# Side chains at an antibody–glutaredoxin interface

The target was a bacterial glutaredoxin: MTDDSQARIAQLVKENEVLLFMKGTPLFPQCGFSSKAISILDHLGVDYGTVDVLQDQGIRQGIKQFSDWPTIPQLYVKGEFVGGSDIMMEMYEAGELHTLFAKGAAA

The starting binder was an antibody Fv, numbered sequentially along each chain: VH: EVQLVESGAEVKKPGSSVKVSCKASGYTFTDGAIHWVRQAPGQGLEWMGGIDVEFDITYYAQKFQGRVTITADESTSTAYMELSSLRSEDTAVYYCARGEEDPFFRLDVWGQGTTVTVSS VL: QSALTQPASVSGSLGQSVTISCTGTSSDVRRFGSFSWYQQHPGKAPNLMIYETTRASGVSNRFSGSKSGNTASLTISGLQAEDEADYYCSSRNRNGRIVFGGGTKLTVL

Folding the sequences together gives this model.
Amino acid sequence: MTDDSQARIAQLVKENEVLLFMKGTPLFPQCGFSSKAISILDHLGVDYGTVDVLQDQGIRQGIKQFSDWPTIPQLYVKGEFVGGSDIMMEMYEAGELHTLFAKGAAA
Amino acid sequence: EVQLVESGAEVKKPGSSVKVSCKASGYTFTDGAIHWVRQAPGQGLEWMGGIDVEFDITYYAQKFQGRVTITADESTSTAYMELSSLRSEDTAVYYCARGEEDPFFRLDVWGQGTTVTVSS
Amino acid sequence: QSALTQPASVSGSLGQSVTISCTGTSSDVRRFGSFSWYQQHPGKAPNLMIYETTRASGVSNRFSGSKSGNTASLTISGLQAEDEADYYCSSRNRNGRIVFGGGTKLTVL
């Protein structure tokens, strides 16, 4: 693979404690699933970074291969793939996502 | 109108392969995914795999990994599923279904089904 | 066995309500995503009825979906003869792959 999207994604997830790959930006999300993911993170009040995959087709294709997960958005916490918007909602409703971020904050 | 039209019924011998086509119309083919779901006589639905048409990325159920190949031809808006090393247990109706990229698993439009019979 | 468990059959009388359950049984039960429900009449392709709690286009408001923990439920009120069919739940597993439940045959008495 001459496109080094995997290395670029690995660096992005390593450099950002909480990173969301999404369609659009937090101010202008471009699909309902990305909007839902942003709403969850905003409600929890965590600092997070975003990558707008619509601005980088190499990342858009690469992130699906990186996680072996077919959909966008994708949440990463401390370099580990957590899930998409449906998994985030389930974890949020169960209090697991708050706990995940609280453990990071305690470090 | 969104439609998926599958190829006709097939009768196959054990050890051979079958390739089923799924012609899509009424939407932009690269905007969604195509999934393959089979149903043996009197049995439930079984997901085999799917393809993100835009990026040509395939996802397979573990059970079928190594025996199934899913492809798409953008120029004809047609997806294909090829199942090799057929056994009698592969006798089933094979459905294609459209999924949206972000709700990849939400299968909102289905083909009519293709009956594949594997008999010696 | 399917990672999604449904009763093999349920029955209800005309005009009554019935609920069909679907429970994630994998070791990582909280990793199942959104649930959806499909109806299948004999000899026909499956038909999407509900995604999460949203009814698909043209689906009667007699059909409703809900979720509590790792269990999704399809409730059909005001049962009609045409509701007699097989019902499948579906979700994505921890690896992002689609799984179907084993199916539930609804008999309308």

All structures and binding effects described here came from computation, not from measurement.

## The aromatic residues of CDR-H2

The first variant combined VH F55Y with VL G96S. In the starting design, the initial reference, VH Phe55 lay against target Arg60 and Gln61, while VL Gly96 in CDR-L3 grazed target Trp69 and Pro70. The pair was predicted to impair binding severely. No reliable pose emerged, so neither the added hydroxyl at VH 55 nor the loss of the flexible glycine could be singled out.

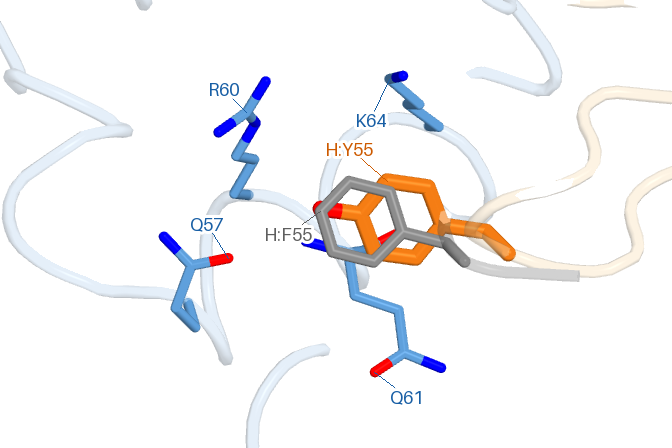
VH F55Y beside target Gln57, Arg60, Gln61 and Lys64, with the old side chain gray, the new one orange and target residues blue. Each close-up shows one of several predicted models, with close polar atoms joined by dashes; the text follows the consensus of the predictions, so the two can differ.

VH Y59L replaced a tyrosine that rested on target Trp69 and Pro70. This variant came out far behind in the prediction and could not be placed on the target with confidence. Tryptophan and proline both pair well with flat aromatic rings, and a shorter, branched leucine probably could not cover the same surface.

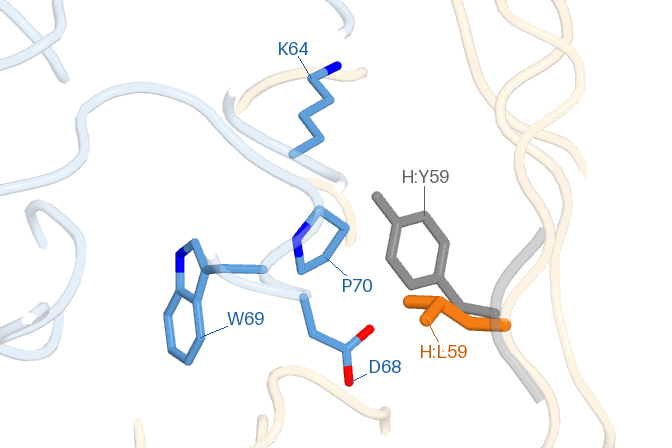
VH Y59L with target Lys64, Asp68, Trp69 and Pro70.

## Around the target loop at Trp69, Pro70 and Thr71

In CDR-H3, VH F104M changed a residue that sat against target Pro70 and Thr71. The swap was predicted to impair binding. Methionine reached the same residues, but a backbone hydrogen bond between VL Ser34 and target Asp86 disappeared. A flexible chain may have supported this arrangement less well than a rigid ring.

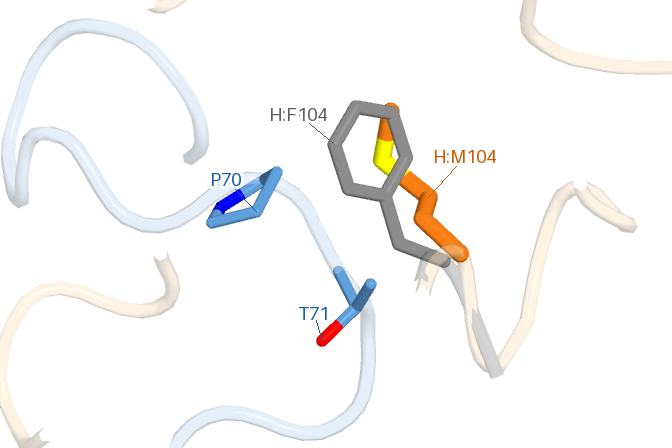
VH F104M against target Pro70 and Thr71.

VL R94F put an aromatic ring in place of a CDR-L3 arginine that only brushed target Trp69. Predicted binding was essentially unchanged, and the swap was not kept. Phenylalanine made the same marginal contact, apparently too far from the tryptophan to stack on it.

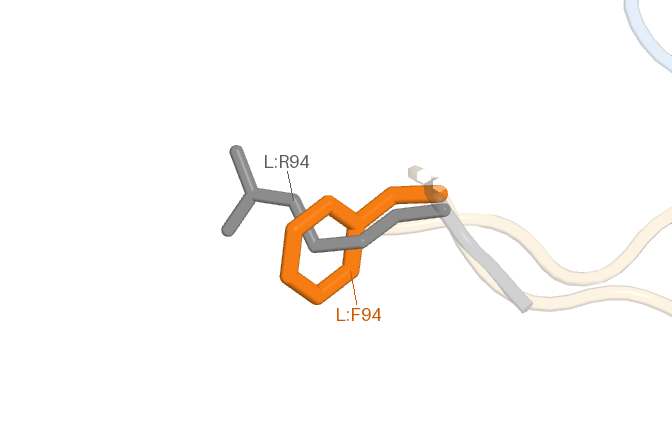
VL R94F, with no target residue near enough to be drawn.

The next variant joined VH E54T to VH F104V. VH Glu54 had formed a salt bridge with target Arg60, and VH Phe104 had covered target Pro70 and Thr71. In the prediction, this pair fell behind the reference. VH Thr54 found no lasting partner, VH Val104 met target Phe33 instead, and VH Phe105 took over target Pro70 and Thr71. The VL Ser34 bond to target Asp86 was again lost. The missing charge, the smaller side chain at VH 104, or both could have been responsible.

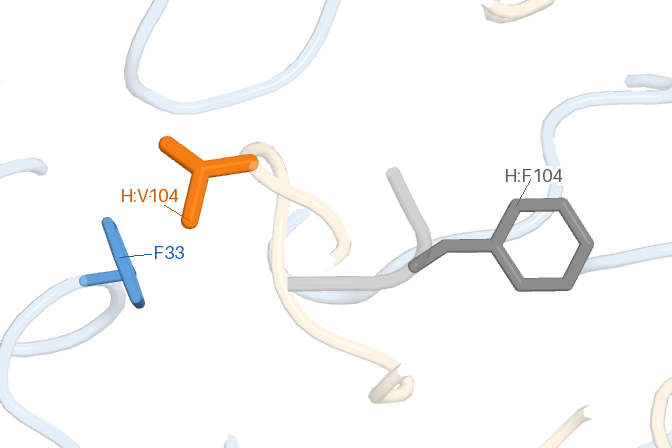
VH F104V near target Phe33, with the old binder overlaid on the new pose.

## CDR-L1 and the first two VH loops

VL V29P and VL S34A were tried together in CDR-L1. VL Val29 had no persistent contact with the target, whereas VL Ser34 made the backbone hydrogen bond to target Asp86. The variant came out about level with the reference in the prediction and was set aside. VL Pro29 stayed unengaged, and VL Ala34 kept the bond, which evidently did not need the serine hydroxyl.

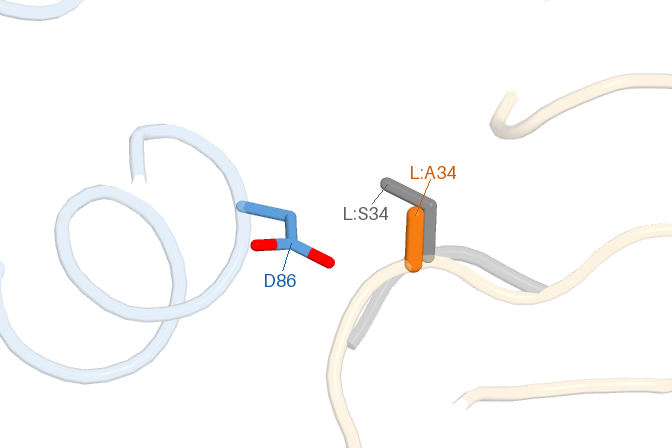
VL S34A beside target Asp86.

VH E54Q with VH Y59M altered both the salt bridge partner of target Arg60 and the ring lying on target Trp69 and Pro70. Predicted binding was greatly impaired, and there was no trustworthy pose to inspect. Together with VH Y59L, this suggested a need for the tyrosine, although neutralizing VH Glu54 may also have contributed.

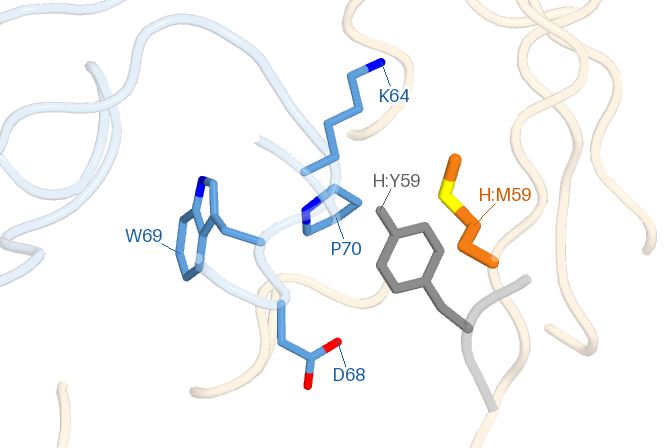
VH Y59M with target Lys64, Asp68, Trp69 and Pro70.

VL V29P was then made alone, replacing the valine that lacked a steady target partner. It was predicted to improve binding and became the new reference. In a shifted pose, the proline nestled against target Glu90, Met91, Ala94 and Glu96. VL Arg30 reached target Ile87, and VH Phe105 met target Pro70 and Thr71, while hydrogen bonds from VL Ser34 to target Asp86 and from VL Arg92 to target Thr71 were lost. Proline restricts the backbone and may have shaped the loop to fit this helical surface. The contacts did not explain why that fit was absent alongside VL S34A.

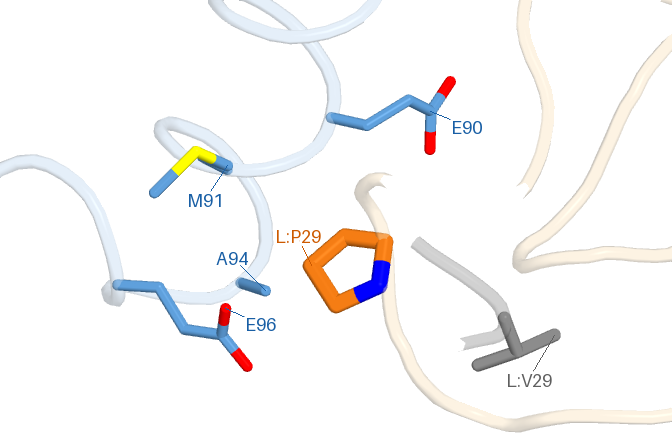
VL V29P with target Glu90, Met91, Ala94 and Glu96, the old binder superimposed on the new pose.

On this background, VH A33F enlarged a CDR-H1 alanine that made no stable contact with the target. The variant came out ahead in the prediction, so the reference now carried both VL V29P and VH A33F. The new ring lay on target Pro70, probably filling space that alanine had left empty. Packing also appeared between VH Phe55 and target Lys64, VH Tyr59 and target Asp68, and VH Glu101 and target Thr71. The recently gained contacts of VH Phe105 and VL Arg30 were given up.

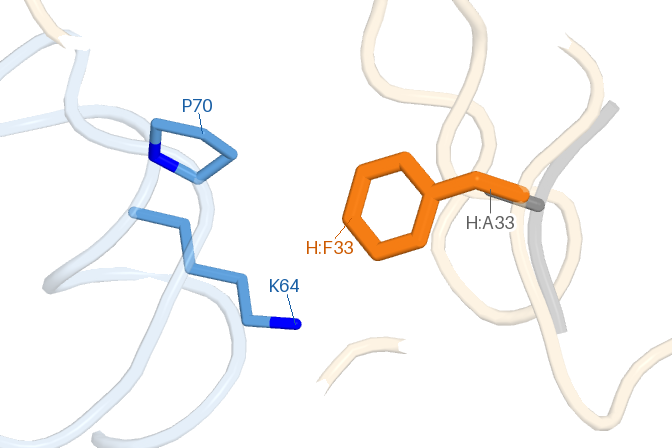
VH A33F next to target Lys64 and Pro70.

## CDR-H3 and its charged neighbors

VH F105A removed a ring that now only skimmed target Asp86. It made no appreciable difference to predicted binding, and the reference stood. Alanine had no regular target contact, VL Arg31 settled against target Met91, and VH Glu54 lost a hydrogen bond it had been making to target Gln57. The ring at VH 105 therefore seemed dispensable in this background.

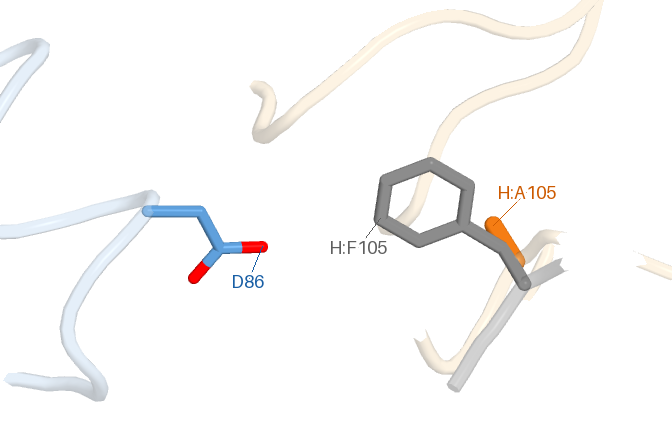
VH F105A near target Asp86.

Another variant paired VH E101M with VH F105Q. VH Glu101 had formed salt bridges with target Lys23, Arg60 and Lys64 and leaned on target Thr71, while VH Phe105 lay at the fringe of target Asp86. Together the swaps were predicted to impair binding. VH Met101 made only glancing contact with target Lys23, Arg60 and Thr71, and VH Gln105 remained peripheral. Since VH 105 had tolerated alanine, the likelier cause was removing a negative charge from a basic cluster, though that swap was never tested alone.

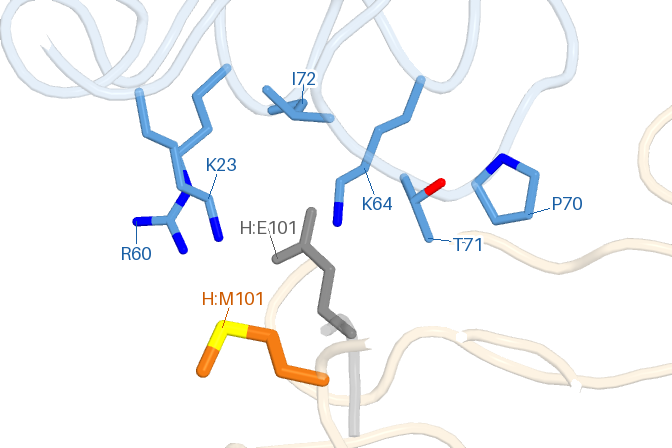
VH E101M among target Lys23, Arg60, Lys64, Pro70, Thr71 and Ile72.

## The target helix at Arg60 and the adjoining loop

VH F55D was combined with VL R97K. VH Phe55 had lain across target Arg60, Gln61 and Lys64, and VL Arg97 had held target Asp68 through a salt bridge and a hydrogen bond to its backbone. The prediction put this variant far behind. VH Asp55 formed salt bridges with target Arg60 and Lys64 and hydrogen bonds with target Gln57 and Gln61, while VL Lys97 kept only the salt bridge. Elsewhere, VH Glu54 lost target Gln57, VH Tyr59 lost target Asp68, and VH Asp102 lost its salt bridge to target Lys23. The new polar contacts apparently did not repay these losses.

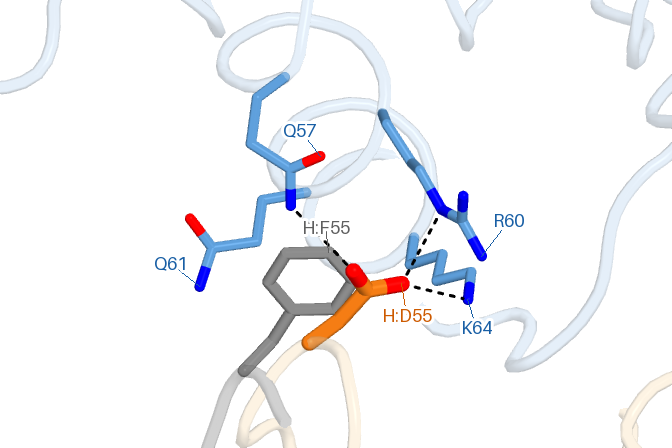
VH F55D, from the paired variant, with target Gln57, Arg60, Gln61 and Lys64.

VH F55D by itself took the same ring off target Arg60, Gln61 and Lys64 while leaving VL Arg97 intact. It too was predicted to impair binding severely. The aspartate made the same salt bridges and hydrogen bonds, and the same contacts vanished elsewhere, although VH Glu101 gained target Ile72. This swap was thus sufficient for a large loss. Exposed salt bridges often yield little because the charges must shed water, and the ring probably did more by covering the aliphatic stems of arginine and lysine.

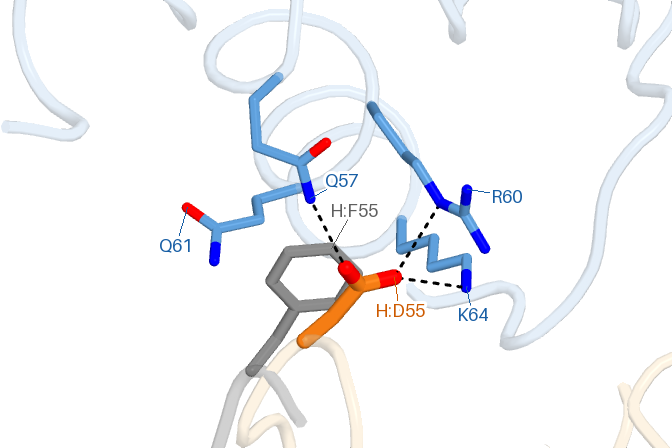
VH F55D alone, facing target Gln57, Arg60, Gln61 and Lys64.

VL N95S shortened a CDR-L3 residue in faint contact with target Asp68 and Trp69. Binding was predicted to stay about the same, and the swap was not carried forward. Serine was just as loosely engaged, as might be expected at the rim of an interface. The VH Glu54 bond to target Gln57 disappeared again, suggesting that its loss alone cost little.

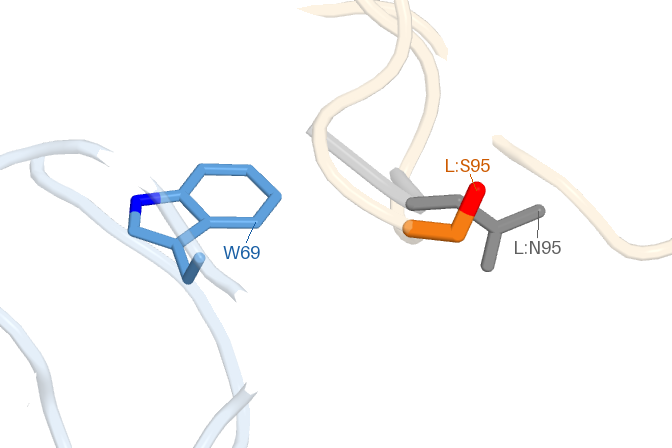
VL N95S near target Trp69.

VH F55L offered an aliphatic side chain in place of the ring spanning target Arg60, Gln61 and Lys64. It came out behind in the prediction. Leucine still lay against target Gln61 and Lys64, with a backbone hydrogen bond to the former, but no longer covered target Arg60. VH Ile57 gained target Gln61, whereas VH Glu101 lost its salt bridge to target Arg60, VH Tyr59 lost target Asp68, and VH Glu54 lost target Gln57. The penalty was milder than with aspartate, suggesting that nonpolar character helped but that the ring's size and shape mattered too.

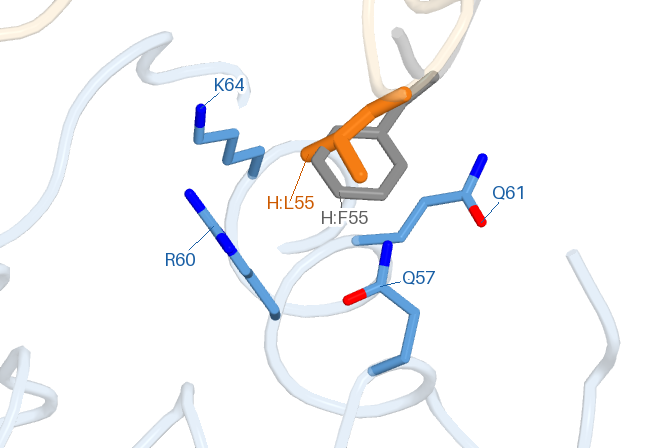
VH F55L beside target Gln57, Arg60, Gln61 and Lys64.

## CDR-H3 beside target Phe33

VH P103A and VH F105V were introduced together. VH Pro103 had rested on target Phe33, and VH Phe105 had scarcely reached target Asp86. The pair was predicted to improve binding and became the reference. VH Ala103 stayed on target Phe33, while VH Val105 had no sustained contact. Hydrogen bonds formed from VH Asp102 to the backbone of target Ile72 and from VL Arg94 to that of target Val82. The VL Ser34 bond to target Asp86 returned, and VH Glu101 came off target Thr71. A less rigid, less bulky loop may have let its neighbors settle closer, but neither swap could be credited separately.

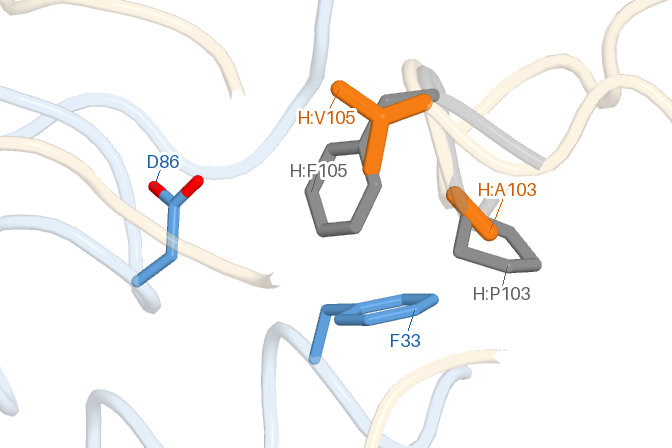
VH P103A and VH F105V with target Phe33 and Asp86.

## The interface as a whole

The best design carried VL V29P with VH A33F, P103A and F105V, and came out far ahead of the starting binder in the prediction, with a confidently modelled interface.

Its sequence was: VH: EVQLVESGAEVKKPGSSVKVSCKASGYTFTDGFIHWVRQAPGQGLEWMGGIDVEFDITYYAQKFQGRVTITADESTSTAYMELSSLRSEDTAVYYCARGEEDAFVRLDVWGQGTTVTVSS VL: QSALTQPASVSGSLGQSVTISCTGTSSDPRRFGSFSWYQQHPGKAPNLMIYETTRASGVSNRFSGSKSGNTASLTISGLQAEDEADYYCSSRNRNGRIVFGGGTKLTVL

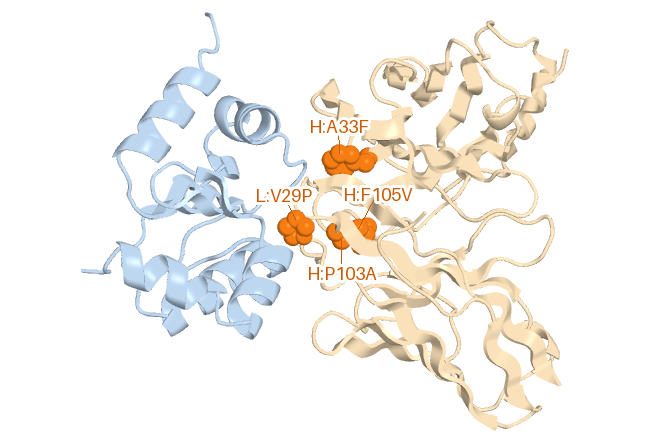
The whole final complex, with the target pale blue, the binder pale orange and side chains that differ from the start shown as orange spheres.

Against this glutaredoxin, the predictions favored an aromatic core: VH Phe55 on the target helix at Arg60, Gln61 and Lys64, and VH Phe33, Tyr59 and Phe104 gathered around target Pro70. Complementary charges surrounded it. VH Asp52, Glu101 and Asp102 faced the basic patch of target Lys23, Arg60 and Lys64, while VL Arg31, Arg92 and Arg97 paired with target Glu96, Asp86 and Asp68, respectively. The predictions also favored proline at VL 29, with VL Ser34 retained, and the combination of alanine at VH 103 and valine at VH 105. VL 94 and 95 tolerated the swaps tried while they were peripheral, though VL Arg94 later gained a hydrogen bond.

The changes to avoid, by these predictions, were trading the core rings for aliphatic side chains, probably removing the charge at VH 101, and above all assuming that a basic neighborhood called for aspartate at VH 55, where phenylalanine served much better.